# Minibinder substitutions against a Microbispora anti-sigma factor antagonist

The target is an anti-sigma factor antagonist from Microbispora, possibly a single domain of it.

Target sequence: MECYPRLKLVAADKIGKDEMGRLHIVVGHKPPHTVLALDGELDVATAPHLDDAFVRECEAGYRKVILDVGALRFCDSYGLRMLLRLQDRCVADGGRMVLADTRGMLARVLNLTGLERALVQFETVERAAAEL

Starting binder: RSAAEKRFDKMMDPKDNGGDPGKKFLHNVTIRELKEMIADLKENIAAVESPRNREFAEKELATVEKELKKKIAAGYSLDEN

Co-folded model of the target and the binder:
Amino acid sequence: MECYPRLKLVAADKIGKDEMGRLHIVVGHKPPHTVLALDGELDVATAPHLDDAFVRECEAGYRKVILDVGALRFCDSYGLRMLLRLQDRCVADGGRMVLADTRGMLARVLNLTGLERALVQFETVERAAAEL
Amino acid sequence: RSAAEKRFDKMMDPKDNGGDPGKKFLHNVTIRELKEMIADLKENIAAVESPRNREFAEKELATVEKELKKKIAAGYSLDEN
């Protein structure tokens, strides 16, 4: 039987990447947290993949969600709206969703628009896990 | 609709962005921050697969580059807002 949290992290389901080809989602468990690592492009076509991954983690009982966006190369207004919806749903279920490794334009847009109050940002997954 | 979604919709309303949406997103940005954003955008544009998303990111890059040129011409120092 596999007992290591690290093995759960590396054995995460990659279903989303194959369906869209432009967004790869790696799920890693660091109990009580789940980490969704986003690699690629978040837009109207790929946002459902993120929603599906989020739902699966909630069904597995996770309420502390960290989105690692360090490899996210594109996010438009549709992508940002999806992030806001997931945060709202997470809060409604008694949990929290935060972002880790926000960079460049995404970080700037969140900070200037005041949306950082809803989508809290951390430099790393490790810092997010410590605060969550 | 949640409060966060309502806030987002208001921020993206063309009426609130008038004819200069770049100023809204680049308010009090330093030259250092603009340079960092440009480097990040260039790296991402090189890796983006969707032609439509690349075009969008290139427009964002142009907006940030324009603001950088304005601040350099205005004599801002590296960390001045």

All structures and changes in binding described here are computed predictions, not measurements.

## Step 1: D9→Q

Binder D9, in helix 1, forms a salt bridge with target R81. D9→Q is predicted to leave the binder on par with the starting design, which stays in place. The glutamine only grazes R81, suggesting that this bridge adds little.

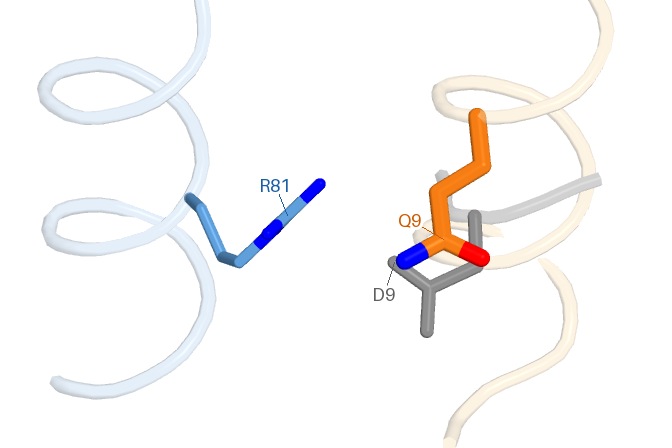
D9→Q beside target R81, with the old side chain gray, the new one orange and the target blue. Only one of the repeated predictions is pictured each time, with dashes for its possible hydrogen bonds; the text follows the consensus of the predictions, so the two can differ.

## Step 2: N53→M

Binder N53, in helix 3, hydrogen-bonds to target E41 and D43 and rests against F74. With N53→M, the complex is expected to form far less readily, and the substitution is dropped. The variant cannot be placed reliably on the target. Methionine's inability to supply those hydrogen bonds is a plausible cause.

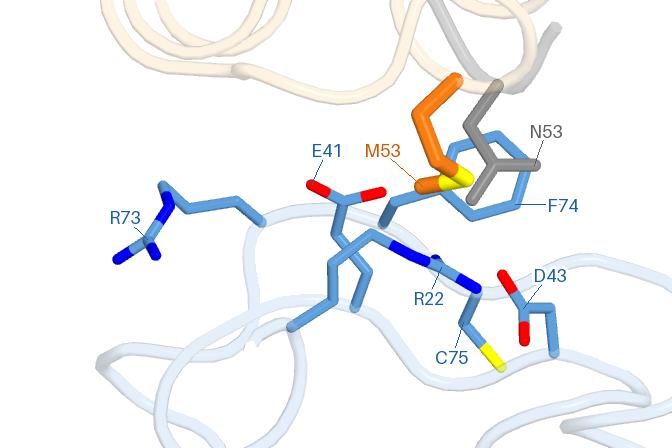
N53→M laid onto the earlier pose, near target E41, D43 and F74.

## Step 3: G22→I

Binder G22 lies in a loop and makes no lasting target contact. G22→I makes for a better predicted binder and is carried forward. The isoleucine settles against target V109, while binder F25 shifts from V109 to target L112. Binder V29 also reaches L112, and binder M12 meets target S77. Fuller coverage of this largely hydrophobic surface probably explains the gain.

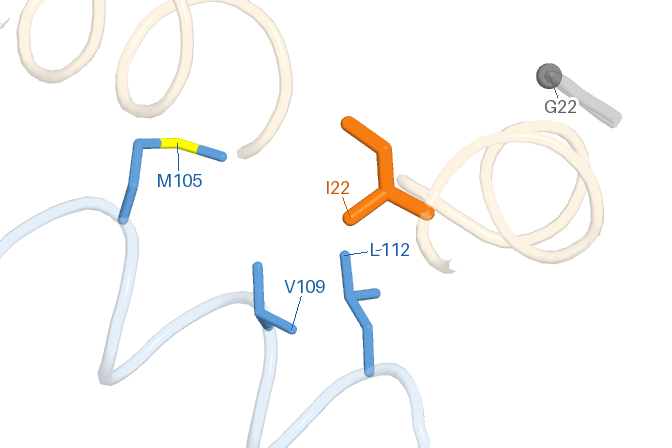
G22→I near target M105, V109 and L112, with the old binder laid onto the new pose.

## Step 4: F56→V

Binder F56, in helix 3, leans on target F74. Relative to the best design so far, F56→V gives an equivalent binder in the model and is set aside. Valine still reaches F74, so a ring seems unnecessary here.

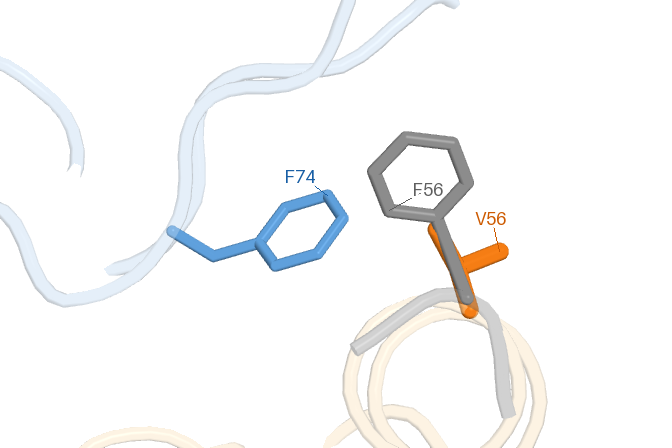
F56→V beside target F74.

## Step 5: D20→L

Binder D20, a loop residue, has no consistent partner on the target. With D20→L, the binder is expected to bind more tightly and becomes the best design so far. Leucine lies against target D76 and V109, taking over the V109 contact from binder I22, and the backbone of binder G18 gains hydrogen bonding to target S77. Both the nonpolar contact and the removal of a negative charge near D76 may help.

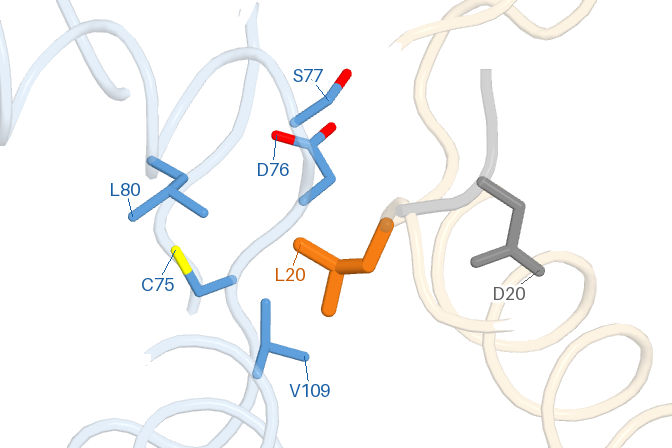
D20→L near target D76, S77 and V109, with the old binder laid onto the new pose.

## Step 6: R7→F, I22→F and V48→S

Binder R7, in helix 1, hydrogen-bonds to the backbone of target T113. In the binder's loops, I22 now touches target M105, and V48 touches target E41 and F74. Together the substitutions give a predicted poorer binder than the best design so far and are dropped.

F7 trades the hydrogen bond for contact with target L115, and F22 spans target M105 and V109. S48 hardly reaches the target, and binder S50 loses its backbone hydrogen bond to target E41. The losses may outweigh the added hydrophobic contact, but no one substitution can be blamed.

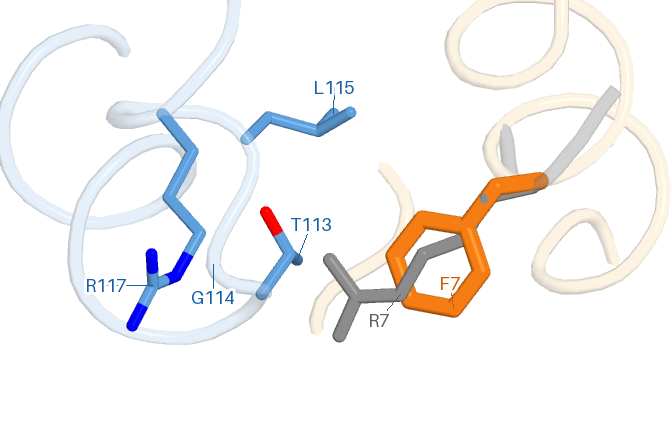
R7→F near target T113 and L115.

## Step 7: G19→Q, N28→K and F56→V

In the binder's loops, G19 grazes target S77 and N28 has no regular contact; in helix 3, F56 sits against target F74. With all three substitutions, the complex is predicted to form more readily, and they are carried forward.

The new residues make much the same contacts as the old. Elsewhere, binder R52 gains a salt bridge to target D76 and binder L20 reaches target L80, while binder I22 leaves target M105. These indirect gains may explain the result, which belongs to the set, since F56→V alone is neutral in step 4.

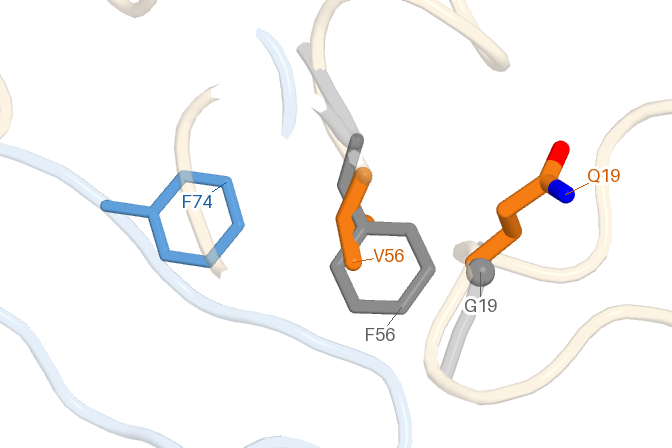
F56→V and G19→Q, with target F74.

## Step 8: D9→Q, M37→Q and N53→I

Binder D9 pairs with target R81, and binder M37, in helix 2, lies against target M105 and R108. Binder N53 hydrogen-bonds to target E41 and D43. The combination makes for a far worse predicted binder and is discarded.

Q9 hydrogen-bonds to R81, but Q37 scarcely meets its old partners, and binder D40 loses a salt bridge to R108. I53 touches target D43 and F74 without hydrogen bonding. Since D9→Q alone is neutral in step 1, positions 37 and 53 are the likelier causes.

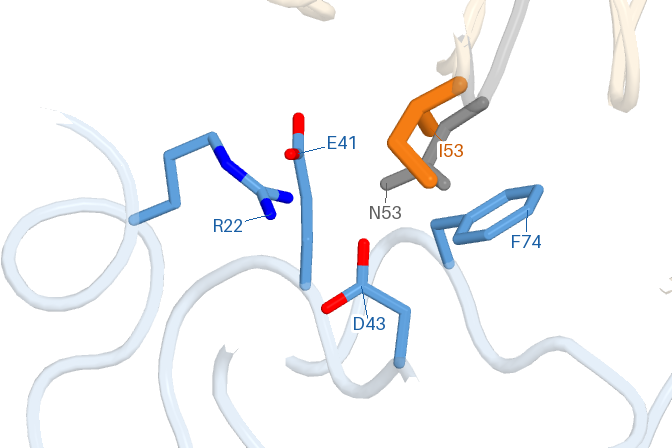
N53→I near target E41, D43 and F74.

## Step 9: E49→Y

Binder E49, in a loop, makes a backbone hydrogen bond to target E41, with their negative charges close together. Relative to the best design so far, E49→Y yields an equivalent modelled binder and is not kept. Tyrosine removes the like charge and preserves the bond, suggesting that the side chain matters little here.

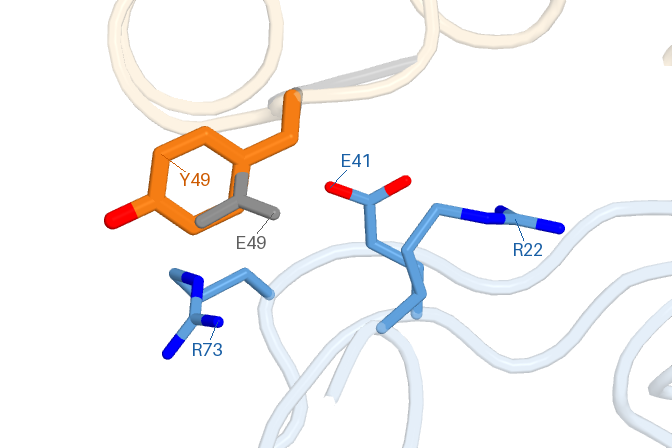
E49→Y near target R22, E41 and R73.

## Step 10: A47→G, S50→A and N53→R

Binder A47, in helix 2, skims target E41 and R73. Binder loop residue S50 touches target R22 and bonds through its backbone to E41, while binder N53 hydrogen-bonds to target E41 and D43. With these substitutions, the binder is expected to bind far less tightly, and none is retained.

G47 and A50 make little or no contact, and binder V48 leaves E41. R53 forms a salt bridge with D43 but loses the bond to E41 and approaches the positive R22. The new ion pair apparently cannot offset the disruption around E41, though the individual effects are not separated.

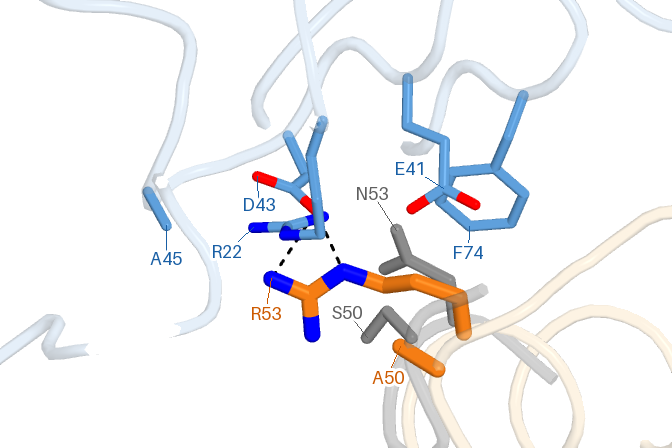
N53→R and S50→A near target R22, E41, D43 and F74.

## Step 11: A47→Y

Binder A47 has only glancing contact with target E41 and R73. A47→Y is predicted to be on par with the best design so far and is set aside. Even tyrosine hardly engages them, which suggests a position on the rim of the interface.

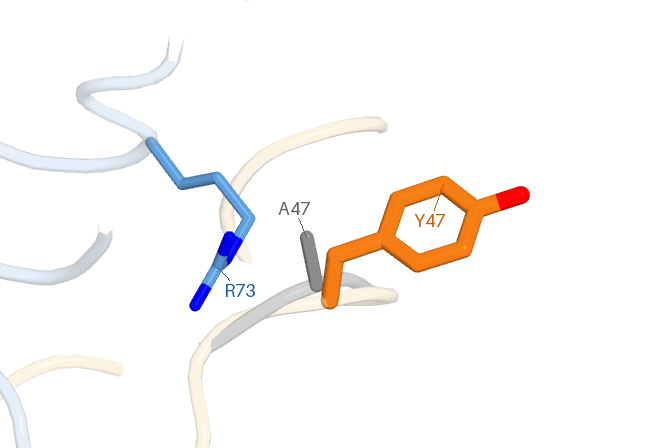
A47→Y beside target R73.

## Step 12: D40→S

Binder D40, in helix 2, rests on target G104 and forms a salt bridge with R108. After D40→S, the complex is expected to form just as readily, and D40 stays. Serine keeps the G104 contact, and binder E33 picks up a bridge to R108, possibly compensating for the lost one.

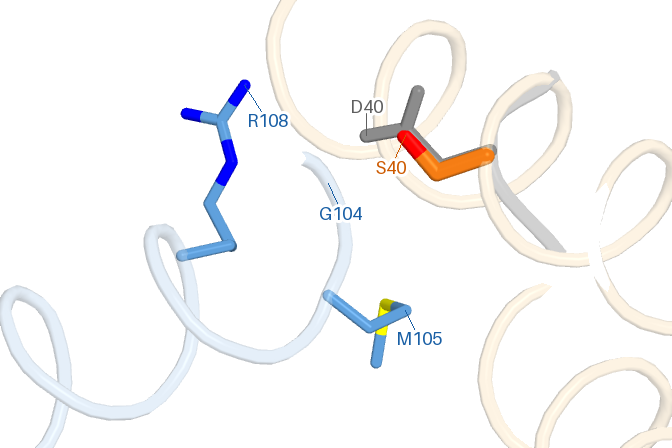
D40→S near target G104, M105 and R108.

## Step 13: A47→S

Binder A47, at the end of helix 2, brushes target E41 and R73. A47→S makes for an essentially unchanged binder in the prediction and is not adopted. Serine's contacts are as faint as tyrosine's, again consistent with a peripheral site.

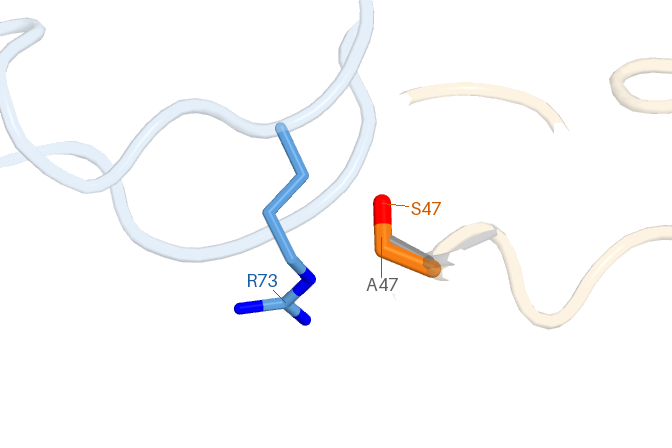
A47→S beside target R73.

## Step 14: F25→S

Binder loop residue F25 covers target L112 and T113. Relative to the best design so far, F25→S is computed to give an equivalent binder, and F25 stays. Serine keeps only the L112 contact, while binder P21 gains one with target L80. Small adjustments nearby may make up for the missing ring.

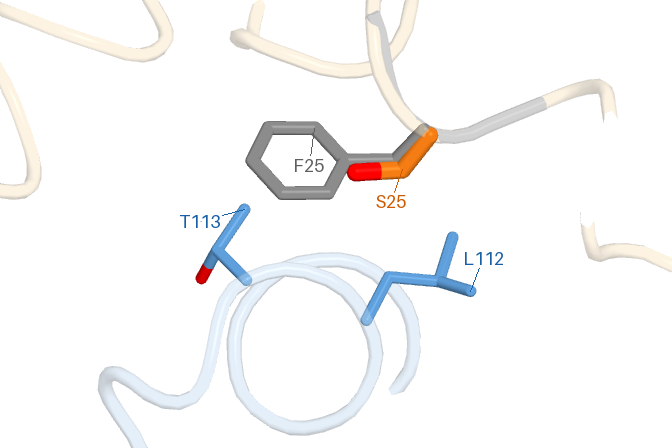
F25→S near target L112 and T113.

## Step 15: E36→Q

Binder E36, in helix 2, forms a salt bridge with target R108. With E36→Q, the binder is expected to bind just as tightly, and the substitution is not kept. Glutamine hydrogen-bonds to R108 instead, which may suffice while binder D40 still supplies a negative charge.

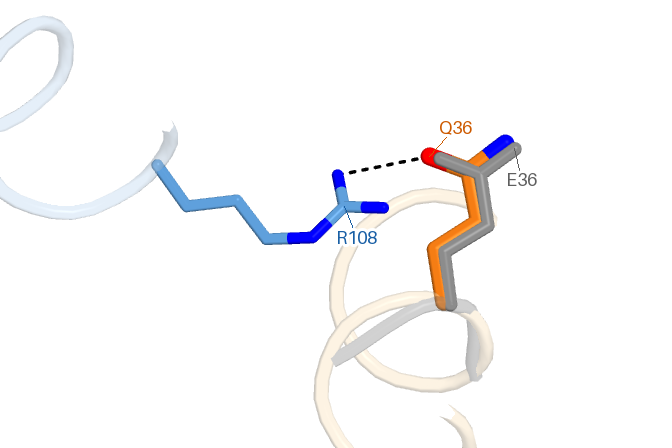
E36→Q beside target R108.

## Step 16: D40→Q, N44→V and N53→Y

In binder helix 2, D40 contacts target G104 and R108, and N44 touches target F74. Binder N53 hydrogen-bonds to target E41 and D43. This set gives a predicted much poorer binder than the best design so far and is dropped.

Q40 loses the salt bridge to R108, and V44 only grazes F74. Y53 makes broad contact and hydrogen-bonds to target R22 and D43, but no longer to E41. Binder V48 leaves E41 and F74, and binder E49 loses its backbone bond to E41. The bulky ring may displace that loop, although the other substitutions could contribute.

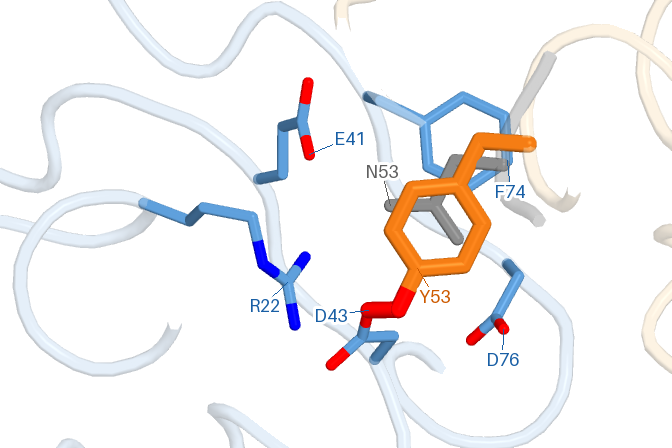
N53→Y near target R22, E41, D43 and F74.

## Step 17: R7→Q

Binder R7, in helix 1, donates a hydrogen bond to the backbone of target T113. After R7→Q, the complex is predicted to form as readily as before, and R7 stays. Glutamine keeps the bond and touches target L115, so the positive charge appears dispensable.

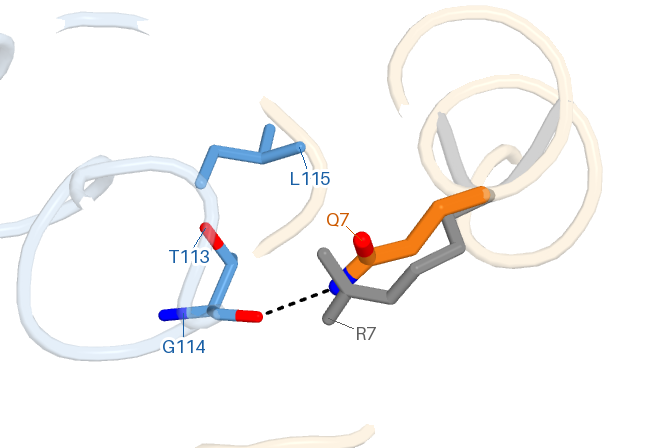
R7→Q near target T113, G114 and L115.

## The resulting design

The best design overall carries G19→Q, D20→L, G22→I, N28→K and F56→V. It is predicted to bind far better than the starting design, with a confidently modelled interface.

Final binder: RSAAEKRFDKMMDPKDNGQLPIKKFLHKVTIRELKEMIADLKENIAAVESPRNREVAEKELATVEKELKKKIAAGYSLDEN

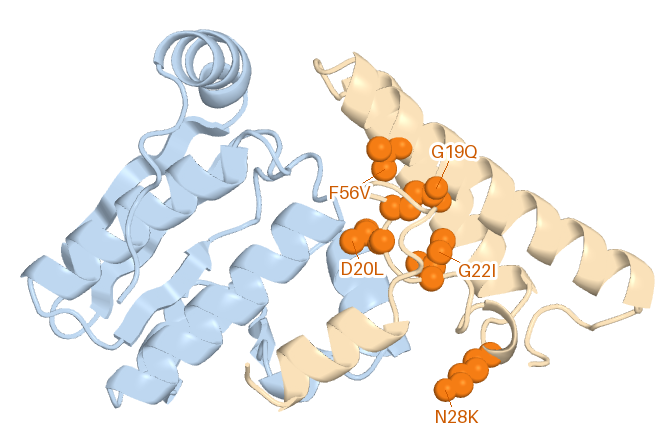
The whole final complex, with the target pale blue, the binder pale orange and side chains that differ from the start as orange spheres.

## What this target wants from a binder

The predictions favor asparagine at binder position 53, where a compact amide bonds to both target E41 and D43, alongside a binder loop at 48–50 that stays against E41. They also favor aliphatic side chains at binder positions 20 and 22. L20 covers target D76, L80 and V109, while I22 helps when introduced but has no steady contact in the final model. Binder F8, against target L80 and L84, and binder M37, against target M105, add hydrophobic contact, though F8 is never varied and M37 never alone.

Valine is enough at binder position 56, and positions 7, 9, 25, 36, 40, 47 and 49 tolerate the single substitutions tried. Removing every acidic partner of target R108 remains untested.

The main things to avoid are replacing binder N53 and loosening the loop beside target E41. Every variant lacking that asparagine is predicted to bind far worse, although only N53→M isolates the position.